Redesigning a minibinder against a molybdopterin synthase sulfur carrier subunit

The starting design was a helical minibinder of 65 residues, modelled with its first and third helices against the strands and loops of the molybdopterin synthase sulfur carrier subunit from Opitutae. All structures and binding effects described here were computed, and none was measured.

Target sequence: MQITFRYTSQLATAAGAAEEMVEVENGSSLVDLLRDLAAKHDTDFSKFVVDKDGNVAPTLVVAVNGSQVSFEELVSLDKDSEVMLITPMSGG

Starting binder sequence: SPPFRKRLLKKVYQLLKEMGLSRDQAKRGVDRVEEAVEEMEREGVSEEEIELRAVKIALEFSREQ

Computed backbone of the complex, before any changes:
Amino acid sequence: MQITFRYTSQLATAAGAAEEMVEVENGSSLVDLLRDLAAKHDTDFSKFVVDKDGNVAPTLVVAVNGSQVSFEELVSLDKDSEVMLITPMSGG
Amino acid sequence: SPPFRKRLLKKVYQLLKEMGLSRDQAKRGVDRVEEAVEEMEREGVSEEEIELRAVKIALEFSREQ
């Protein structure tokens, strides 16, 4: 299935693009996809996506098809999806 | 603070437009968020938490449209 990551603000600047598409298997874990995404980019990008332990950064807001998700439980994707990453105005 | 509020509401407007809302819908969403931001500022909520809550309100508003 195809996942489109959409970037806002600092993430778009750091990635050099407003969006990025990846092909993944049905049932893929959103957290694992975010870790993989962060690993493909440099620190200017990855610092907004994951913390030092590899968990999703607590200041990142993630929306799947316009609906915010929380990472208190496993989030798996089972269809083509848009994943918007919304970062804070000030870094950190 | 007025500089923080201005920047946040500009970000909220842009976010709503990126999600496909019309100009009028995005303005109404900004008004909704502004009301919540003002209340949170009066209550002494930190700017970091205000921003997180404001973004969540904007996303919820967008789904309702």

In the binder's first helix, Phe4, Arg7, Leu8 and Lys11 gathered around Met89 in a target loop, and Lys11 also hydrogen bonded to the backbone of target Thr87. Further along, binder Leu15 touched target Ile86, and binder Met19 touched target Gly66.

In the third helix, Glu51 lay against the target's Pro88 and Met89 and hydrogen bonded to the Met89 backbone. Binder Val55 covered the target strand residues Val61 and Ile86, while binder Leu59 met Ile86 and Gln68. The binder's Leu52, Lys56 and Arg63 rested on the target's Thr59, Gln68 and Ser67, respectively. Each new design was built from, and compared with, the best one so far, called the parent sequence.

The first design combined Lys11 to Tyr with Ser46 to Pro, and its predicted affinity held steady. Tyr11 kept both of the lysine's interactions, the hydrogen bond to the target's Thr87 backbone and the contact with Met89. Position 46, in a binder loop, had no lasting contact with the target as either residue. Neither replacement was kept.

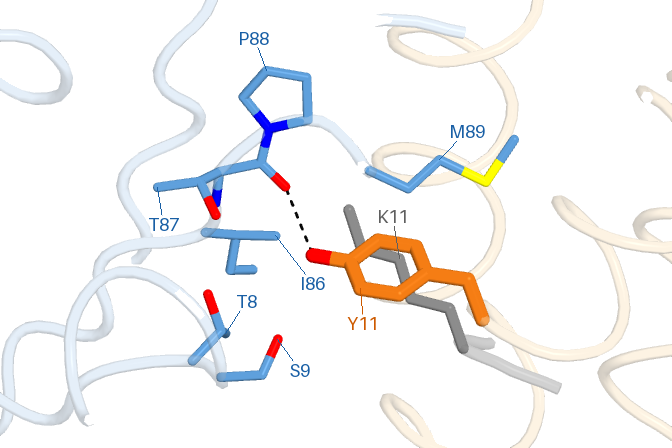
Lys11 to Tyr near target Thr87, Pro88 and Met89, with the old side chain in gray, the new one in orange and target residues in blue. Each close-up shows one of several predicted models, with close polar atoms joined by dashes; the description keeps to bonds found in a majority of the models.

With Glu48 to Leu and Leu59 to Gln, both in the third helix, the complex was likely far looser than with the parent sequence. Glu48 had only grazed target Thr59, whereas Leu59 had lain against target Gln68 and Ile86. The design could not be placed reliably on the target. A polar amide may be a poor cover for Ile86, although the pairing left the cause uncertain.

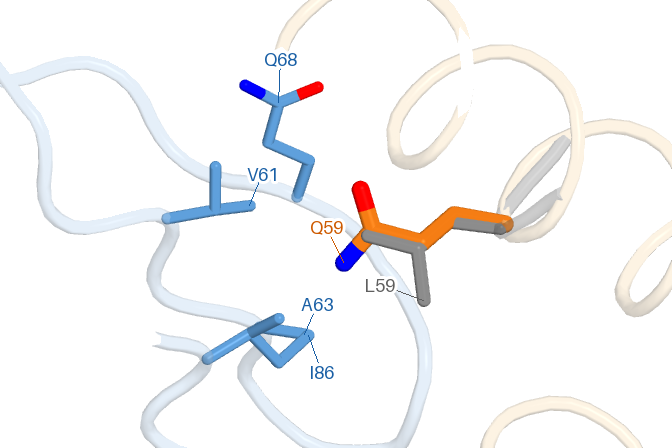
Leu59 to Gln, laid onto the parent's pose, with target Val61, Ala63, Gln68 and Ile86.

After Lys11 to Tyr alone, the interface was plausibly as stable as before. The tyrosine again bonded to the target's Thr87 backbone and touched Met89. Both side chains offer a nonpolar stretch ending in a hydrogen bond donor, which may explain why they were interchangeable here. The parent sequence stayed as it was.

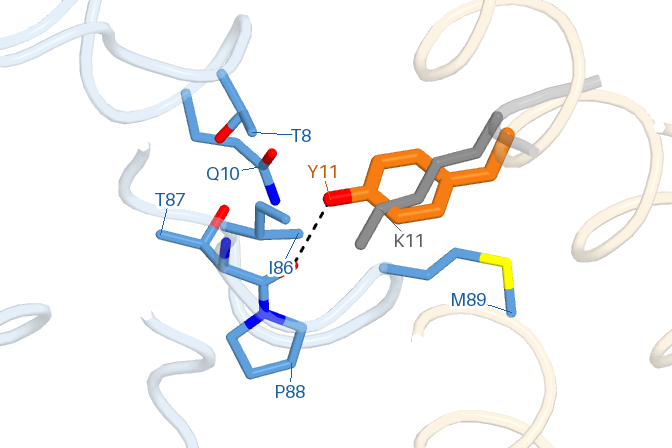
Lys11 to Tyr beside target Ile86, Thr87, Pro88 and Met89.

The Val55 to Thr design registered a drop in predicted affinity. Valine had sat on the target's Val61 and Ile86, and with threonine no dependable binding arrangement emerged. The two residues are nearly the same shape, but threonine exchanges a methyl group for a hydroxyl, which probably found no partner on this hydrophobic patch.

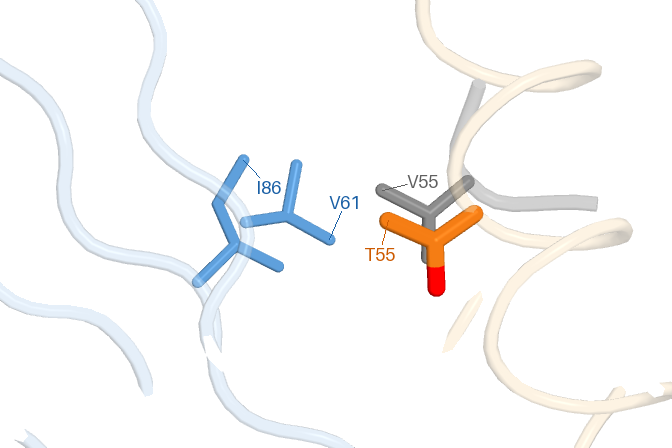
Val55 to Thr opposite target Val61 and Ile86.

Following Glu18 to Ser and Arg63 to Tyr, the target was expected to be bound less well than by the parent sequence. Glu18, in the first helix, had brushed target Thr8, and Arg63, late in the third, had leaned on target Ser67. The variant's position was uncertain, so neither replacement could be singled out.

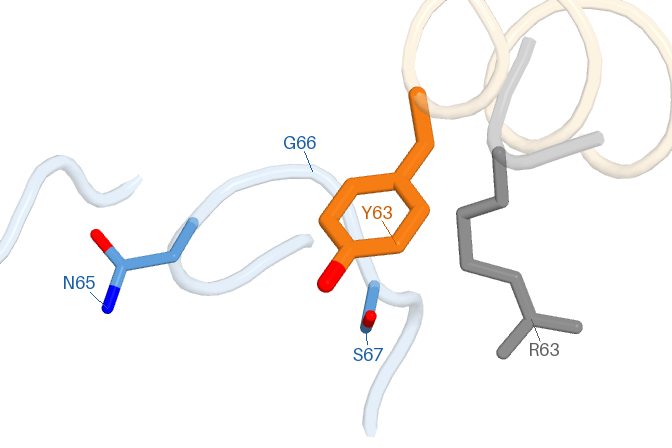
Arg63 to Tyr near target Asn65, Gly66 and Ser67.

For the design carrying Lys11 to Tyr, Leu16 to Phe and Val55 to Ile, predicted affinity improved. Tyr11 retained its earlier interactions and also reached target Pro88. Phe16, like the leucine before it, made no steady target contact, and Ile55 covered Val61 and Ile86 as valine had. A backbone hydrogen bond also appeared between binder Glu18 and target Arg6.

Isoleucine's extra carbon may have filled the hydrophobic patch more fully. However, since Tyr11 alone had been neutral, the gain could have come from either of the other replacements or from the combination. All three entered the parent sequence.

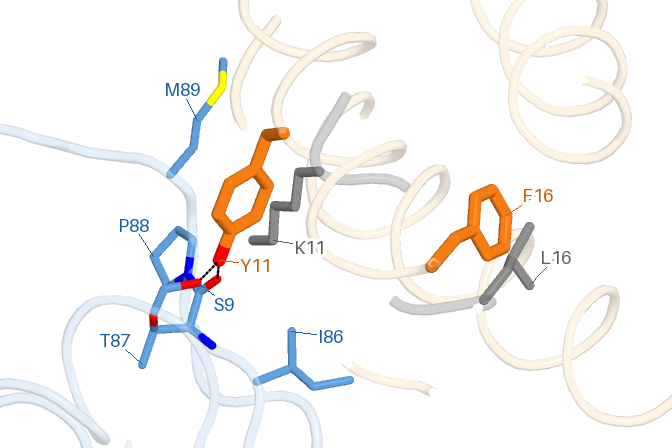
Lys11 to Tyr and Leu16 to Phe, with target Ser9, Ile86, Thr87, Pro88 and Met89.

The complex bearing Ile55 to Glu was likely much looser than that of the new parent sequence. The isoleucine's fit over target Val61 and Ile86 gave way to a model with no trustworthy placement. Burying a carboxylate between nonpolar side chains is costly, and together with the threonine result this suggested that position 55 needed a hydrophobic residue.

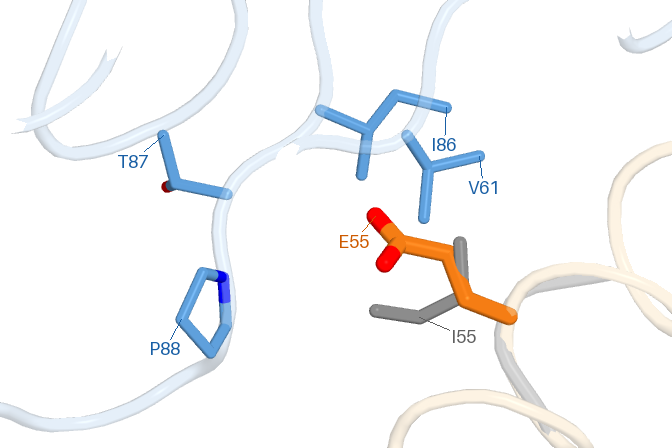
Ile55 to Glu, superimposed on the parent's pose, with target Val61, Ile86, Thr87 and Pro88.

After Glu51 to Gln, the interface was plausibly more stable. The contacts did not show why, because glutamine lay against target Pro88 and Met89 and bonded to the Met89 backbone just as glutamate had. A neutral amide may simply have been easier to bury beside these residues than a charged group of similar shape. Gln51 was carried forward.

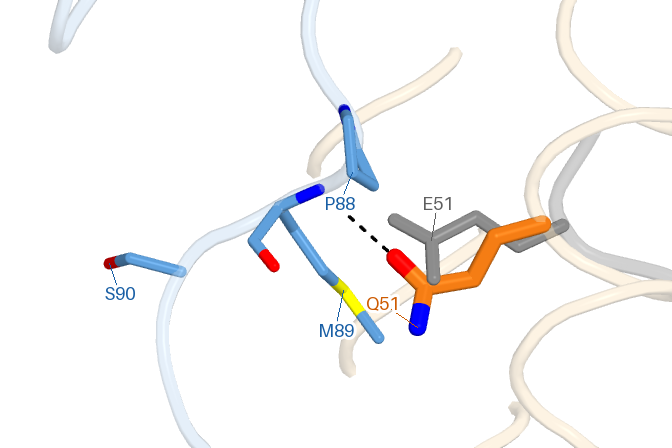
Glu51 to Gln next to target Pro88, Met89 and Ser90.

The design with Leu8 to Phe showed a rise in computed affinity. Both residues touched target Met89, but an aromatic ring offers a broader face to methionine's flexible, sulfur-containing side chain. The binder's Tyr11, Glu18 and Leu52 also gained contacts with the target's Ser9, Thr8 and Pro88, respectively, suggesting that both helices had settled more closely. Phe8 joined the parent sequence.

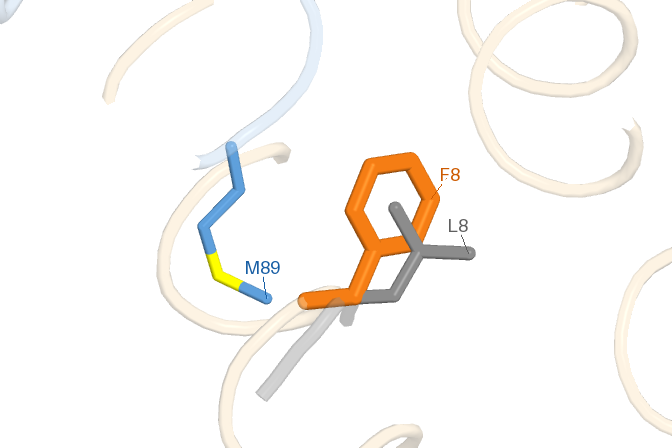
Leu8 to Phe alongside target Met89.

Following Leu52 to Tyr, the target was predicted to be bound far more weakly. Leucine had touched target Thr59 and Pro88, while tyrosine left both for Val61 and Gln68. Binder Glu18 gained a hydrogen bond to target Ser9, and binder Arg63 a contact with target Gly66, but these did not compensate. The ring was probably too large for the leucine's place.

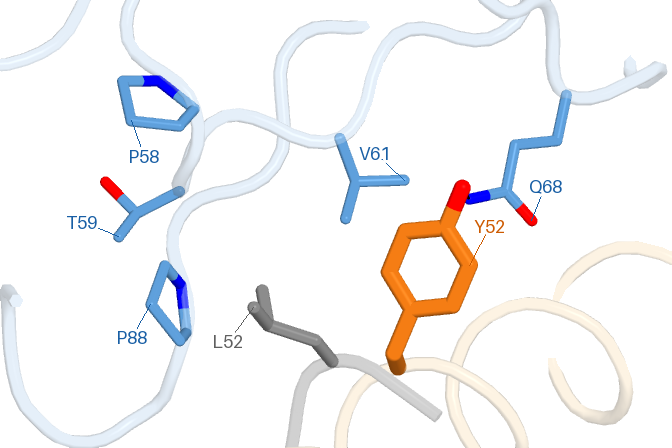
Leu52 to Tyr among target Thr59, Val61, Gln68 and Pro88.

For the Leu52 to Trp variant, modelled affinity declined sharply. Tryptophan kept target Thr59 and added Leu60 and Val61, but it gave up Pro88. Binder Arg63 again met target Gly66, while Tyr11 lost target Ser9. Both aromatic residues had abandoned Pro88, which suggested that fitting between Thr59 and Pro88 mattered more than reaching additional neighbors.

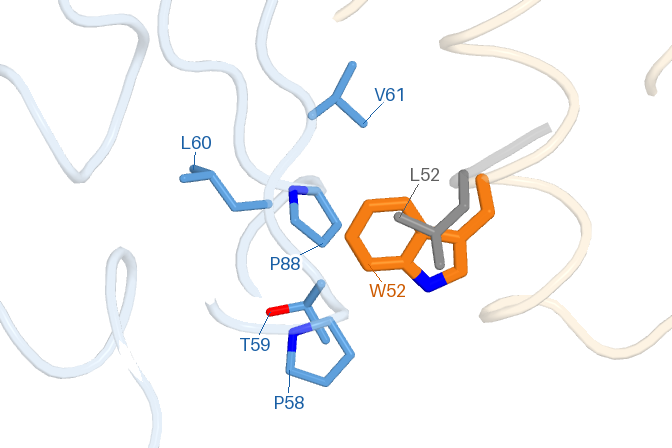
Leu52 to Trp with target Thr59, Leu60, Val61 and Pro88.

With Glu48 to His, the complex was likely looser than with the parent sequence. Histidine rested on target Thr59, which glutamate had hardly reached, but binder Tyr11 lost its contact with target Ser9. The rigid, polar ring may have nudged the binder out of position, although these small changes did not clearly account for the result.

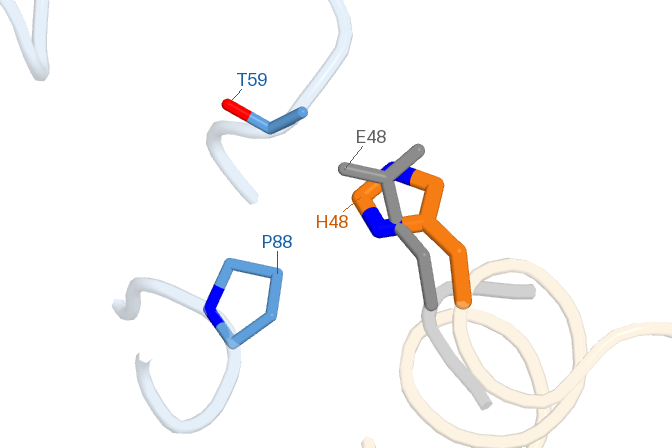
Glu48 to His near target Thr59 and Pro88.

The interface after Leu59 to Trp was plausibly far less stable. In the parent sequence, leucine touched the target's Ala63, Gln68 and Ile86. Tryptophan kept Ala63 and Ile86 but traded Gln68 for Gly66 and Met84. Binder Met19 lost its own contact with Met84, and target Pro88 passed from binder Leu52 to Ile55. The bulky indole appeared to displace neighbors that had already fitted well.

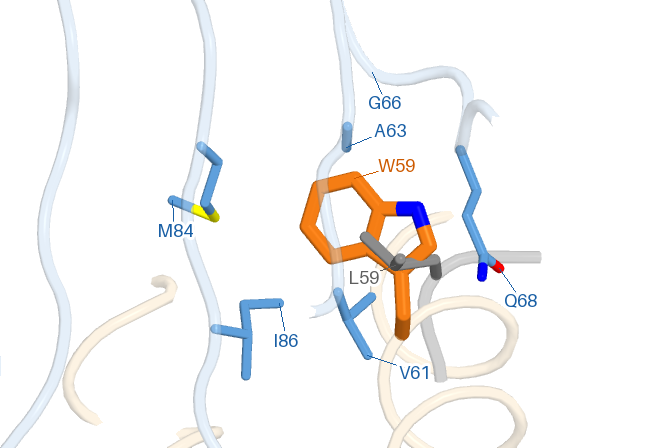
Leu59 to Trp against target Ala63, Gly66, Gln68, Met84 and Ile86.

The Gln51 to Phe design registered a large fall in predicted affinity. The ring spread across target Val61, Ile86, Thr87 and Pro88, but the contact with Met89 and the bond to its backbone were gone. Binder Tyr11 picked up target Thr8 and Ile86, while Leu15 and Glu18 lost Thr8 and Leu52 lost Pro88. The added hydrophobic surface seemed a poor exchange for a hydrogen bond that glutamate and glutamine could both make.

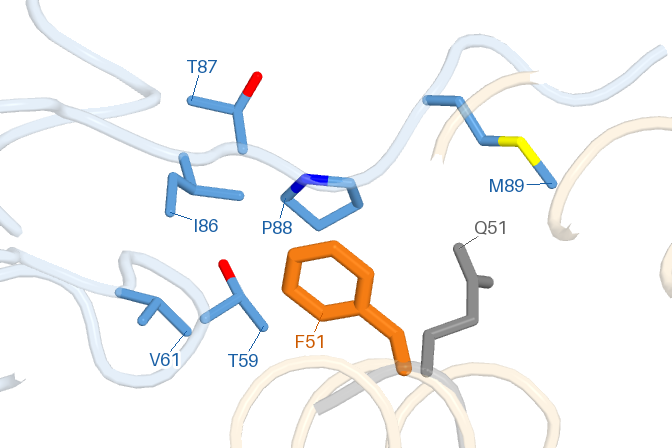
Gln51 to Phe with target Val61, Ile86, Thr87, Pro88 and Met89.

Following Leu52 to Phe, Leu59 to Lys and Arg63 to Lys, the target was expected to be bound far less well. No reliable pose was found. Arg63 had only skimmed target Gly66 and Ser67, so the leucines were the likelier suspects: one became another aromatic ring beside target Thr59 and Pro88, and the other a charge facing Ala63 and Ile86. Their effects could not be separated.

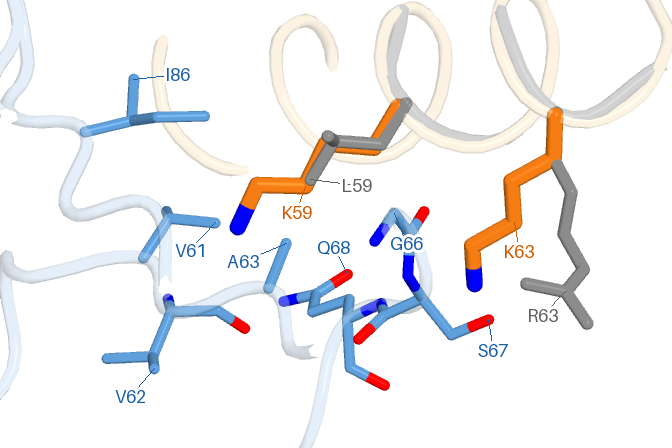
Leu59 to Lys and Arg63 to Lys, laid onto the parent's pose, with target Ala63, Gly66, Ser67, Gln68 and Ile86.

For the design combining Phe4 to Tyr, Tyr11 to Val and Leu59 to Tyr, predicted affinity declined steeply. Phe4 and Tyr11 had both touched target Met89, and the variant had no well-defined position. Valine could not supply the tyrosine's side-chain hydrogen bond to target Thr87, and a ring at position 59 may have crowded the site as tryptophan seemed to. Any of the three could have contributed.

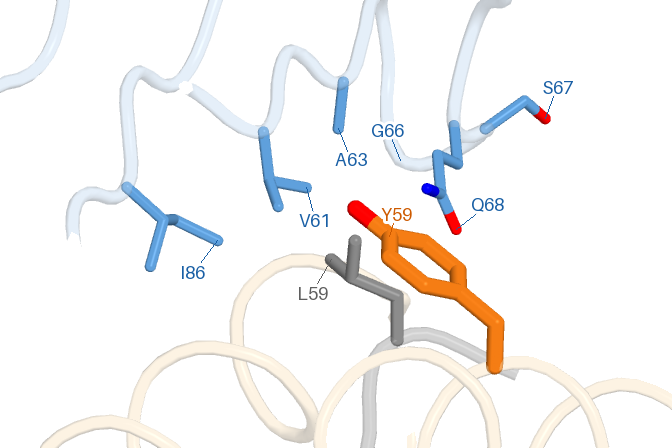
Leu59 to Tyr facing target Val61, Ala63, Gln68 and Ile86.

The complex bearing Tyr11 to Glu and Lys56 to Arg was likely much looser than that of the parent sequence. Glu11 still touched target Met89 and hydrogen bonded to Ser9, but it lost Pro88 and the bond to the Thr87 backbone. Binder Leu15 and Glu18 also came away from target Thr8. Arg56 lay on target Gln68 as lysine had, so the visible damage centered on position 11, where a carboxylate could not donate a hydrogen bond as lysine and tyrosine could.

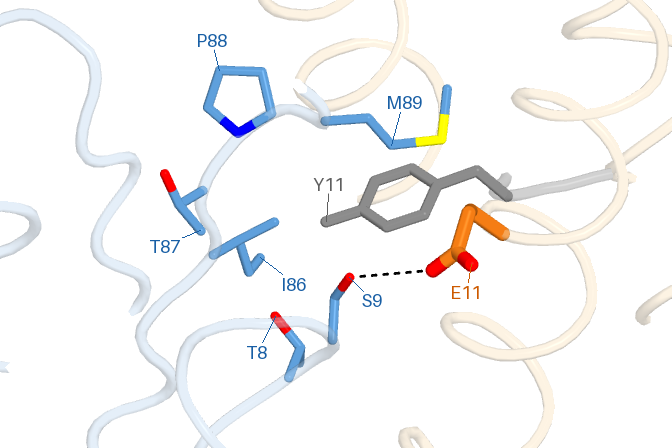
Tyr11 to Glu near target Thr8, Ser9, Thr87, Pro88 and Met89.

After Glu48 to Leu together with Lys56 to Arg, the interface was plausibly more stable. Leu48 settled onto target Thr59 and Pro88, offering a nonpolar surface where glutamate had made little contact. Arg56 stayed against target Gln68 and now hydrogen bonded to it, and binder Arg63 closed in on target Gly66 and Ser67. Both replacements were kept, though neither had been tested alone. Each had appeared in an earlier design predicted to be far weaker, which pointed to their partners, Gln59 and Glu11, as the likely causes of those losses.

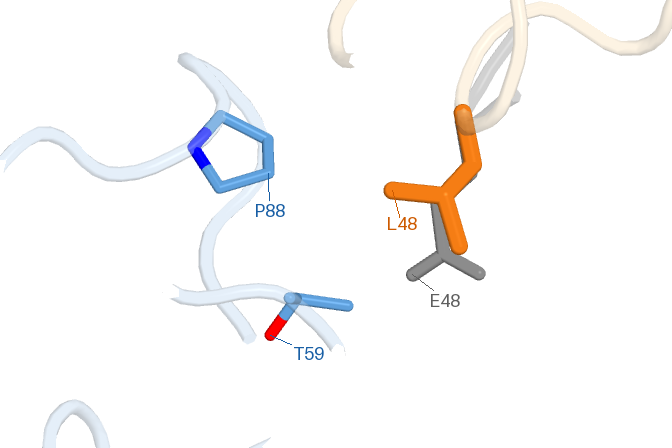
Glu48 to Leu beside target Thr59 and Pro88.

This design was the best overall, with a confidently modelled interface and a predicted affinity far better than that of the start. It carried Phe8, Tyr11, Phe16, Leu48, Gln51, Ile55 and Arg56.

Final binder sequence: SPPFRKRFLKYVYQLFKEMGLSRDQAKRGVDRVEEAVEEMEREGVSELEIQLRAIRIALEFSREQ

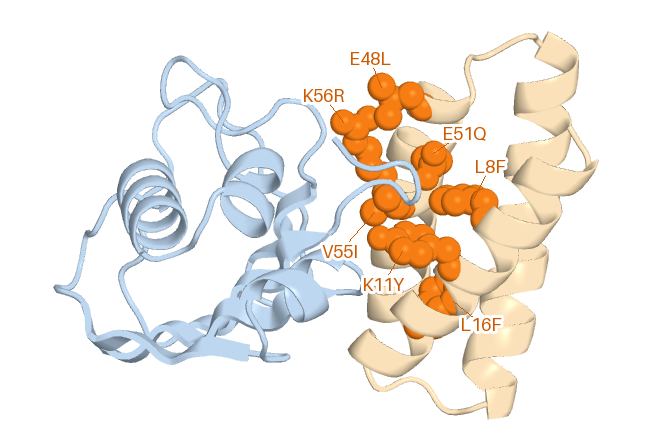
The final complex, with the target in pale blue, the binder in pale orange and side chains that differ from the start as orange spheres.

Taken together, the predictions favored a binder that covered the target's Val61, Ala63 and Ile86 with medium-sized aliphatic side chains, Ile55 and Leu59, and met Thr59 and Pro88 with Leu52 and probably Leu48. Around target Met89 they favored aromatic residues, with Phe8 joining Phe4 and Tyr11. Hydrogen bonds to the same loop also appeared important, through a donor at binder position 11 for the Thr87 backbone and, preferably, a neutral glutamine at position 51 for the Met89 backbone. At the polar edge, binder Arg56 and Arg63 bonded to target Gln68 and Ser67, although their individual worth remained untested.

The predictions disfavored polar or charged residues at binder position 55 and probably 59, large rings at 51, 52 and 59, histidine at 48 and probably an acid at 11. Extra contacts were not expected to help when they came at the cost of the fit against the target's Thr87, Pro88 and Met89.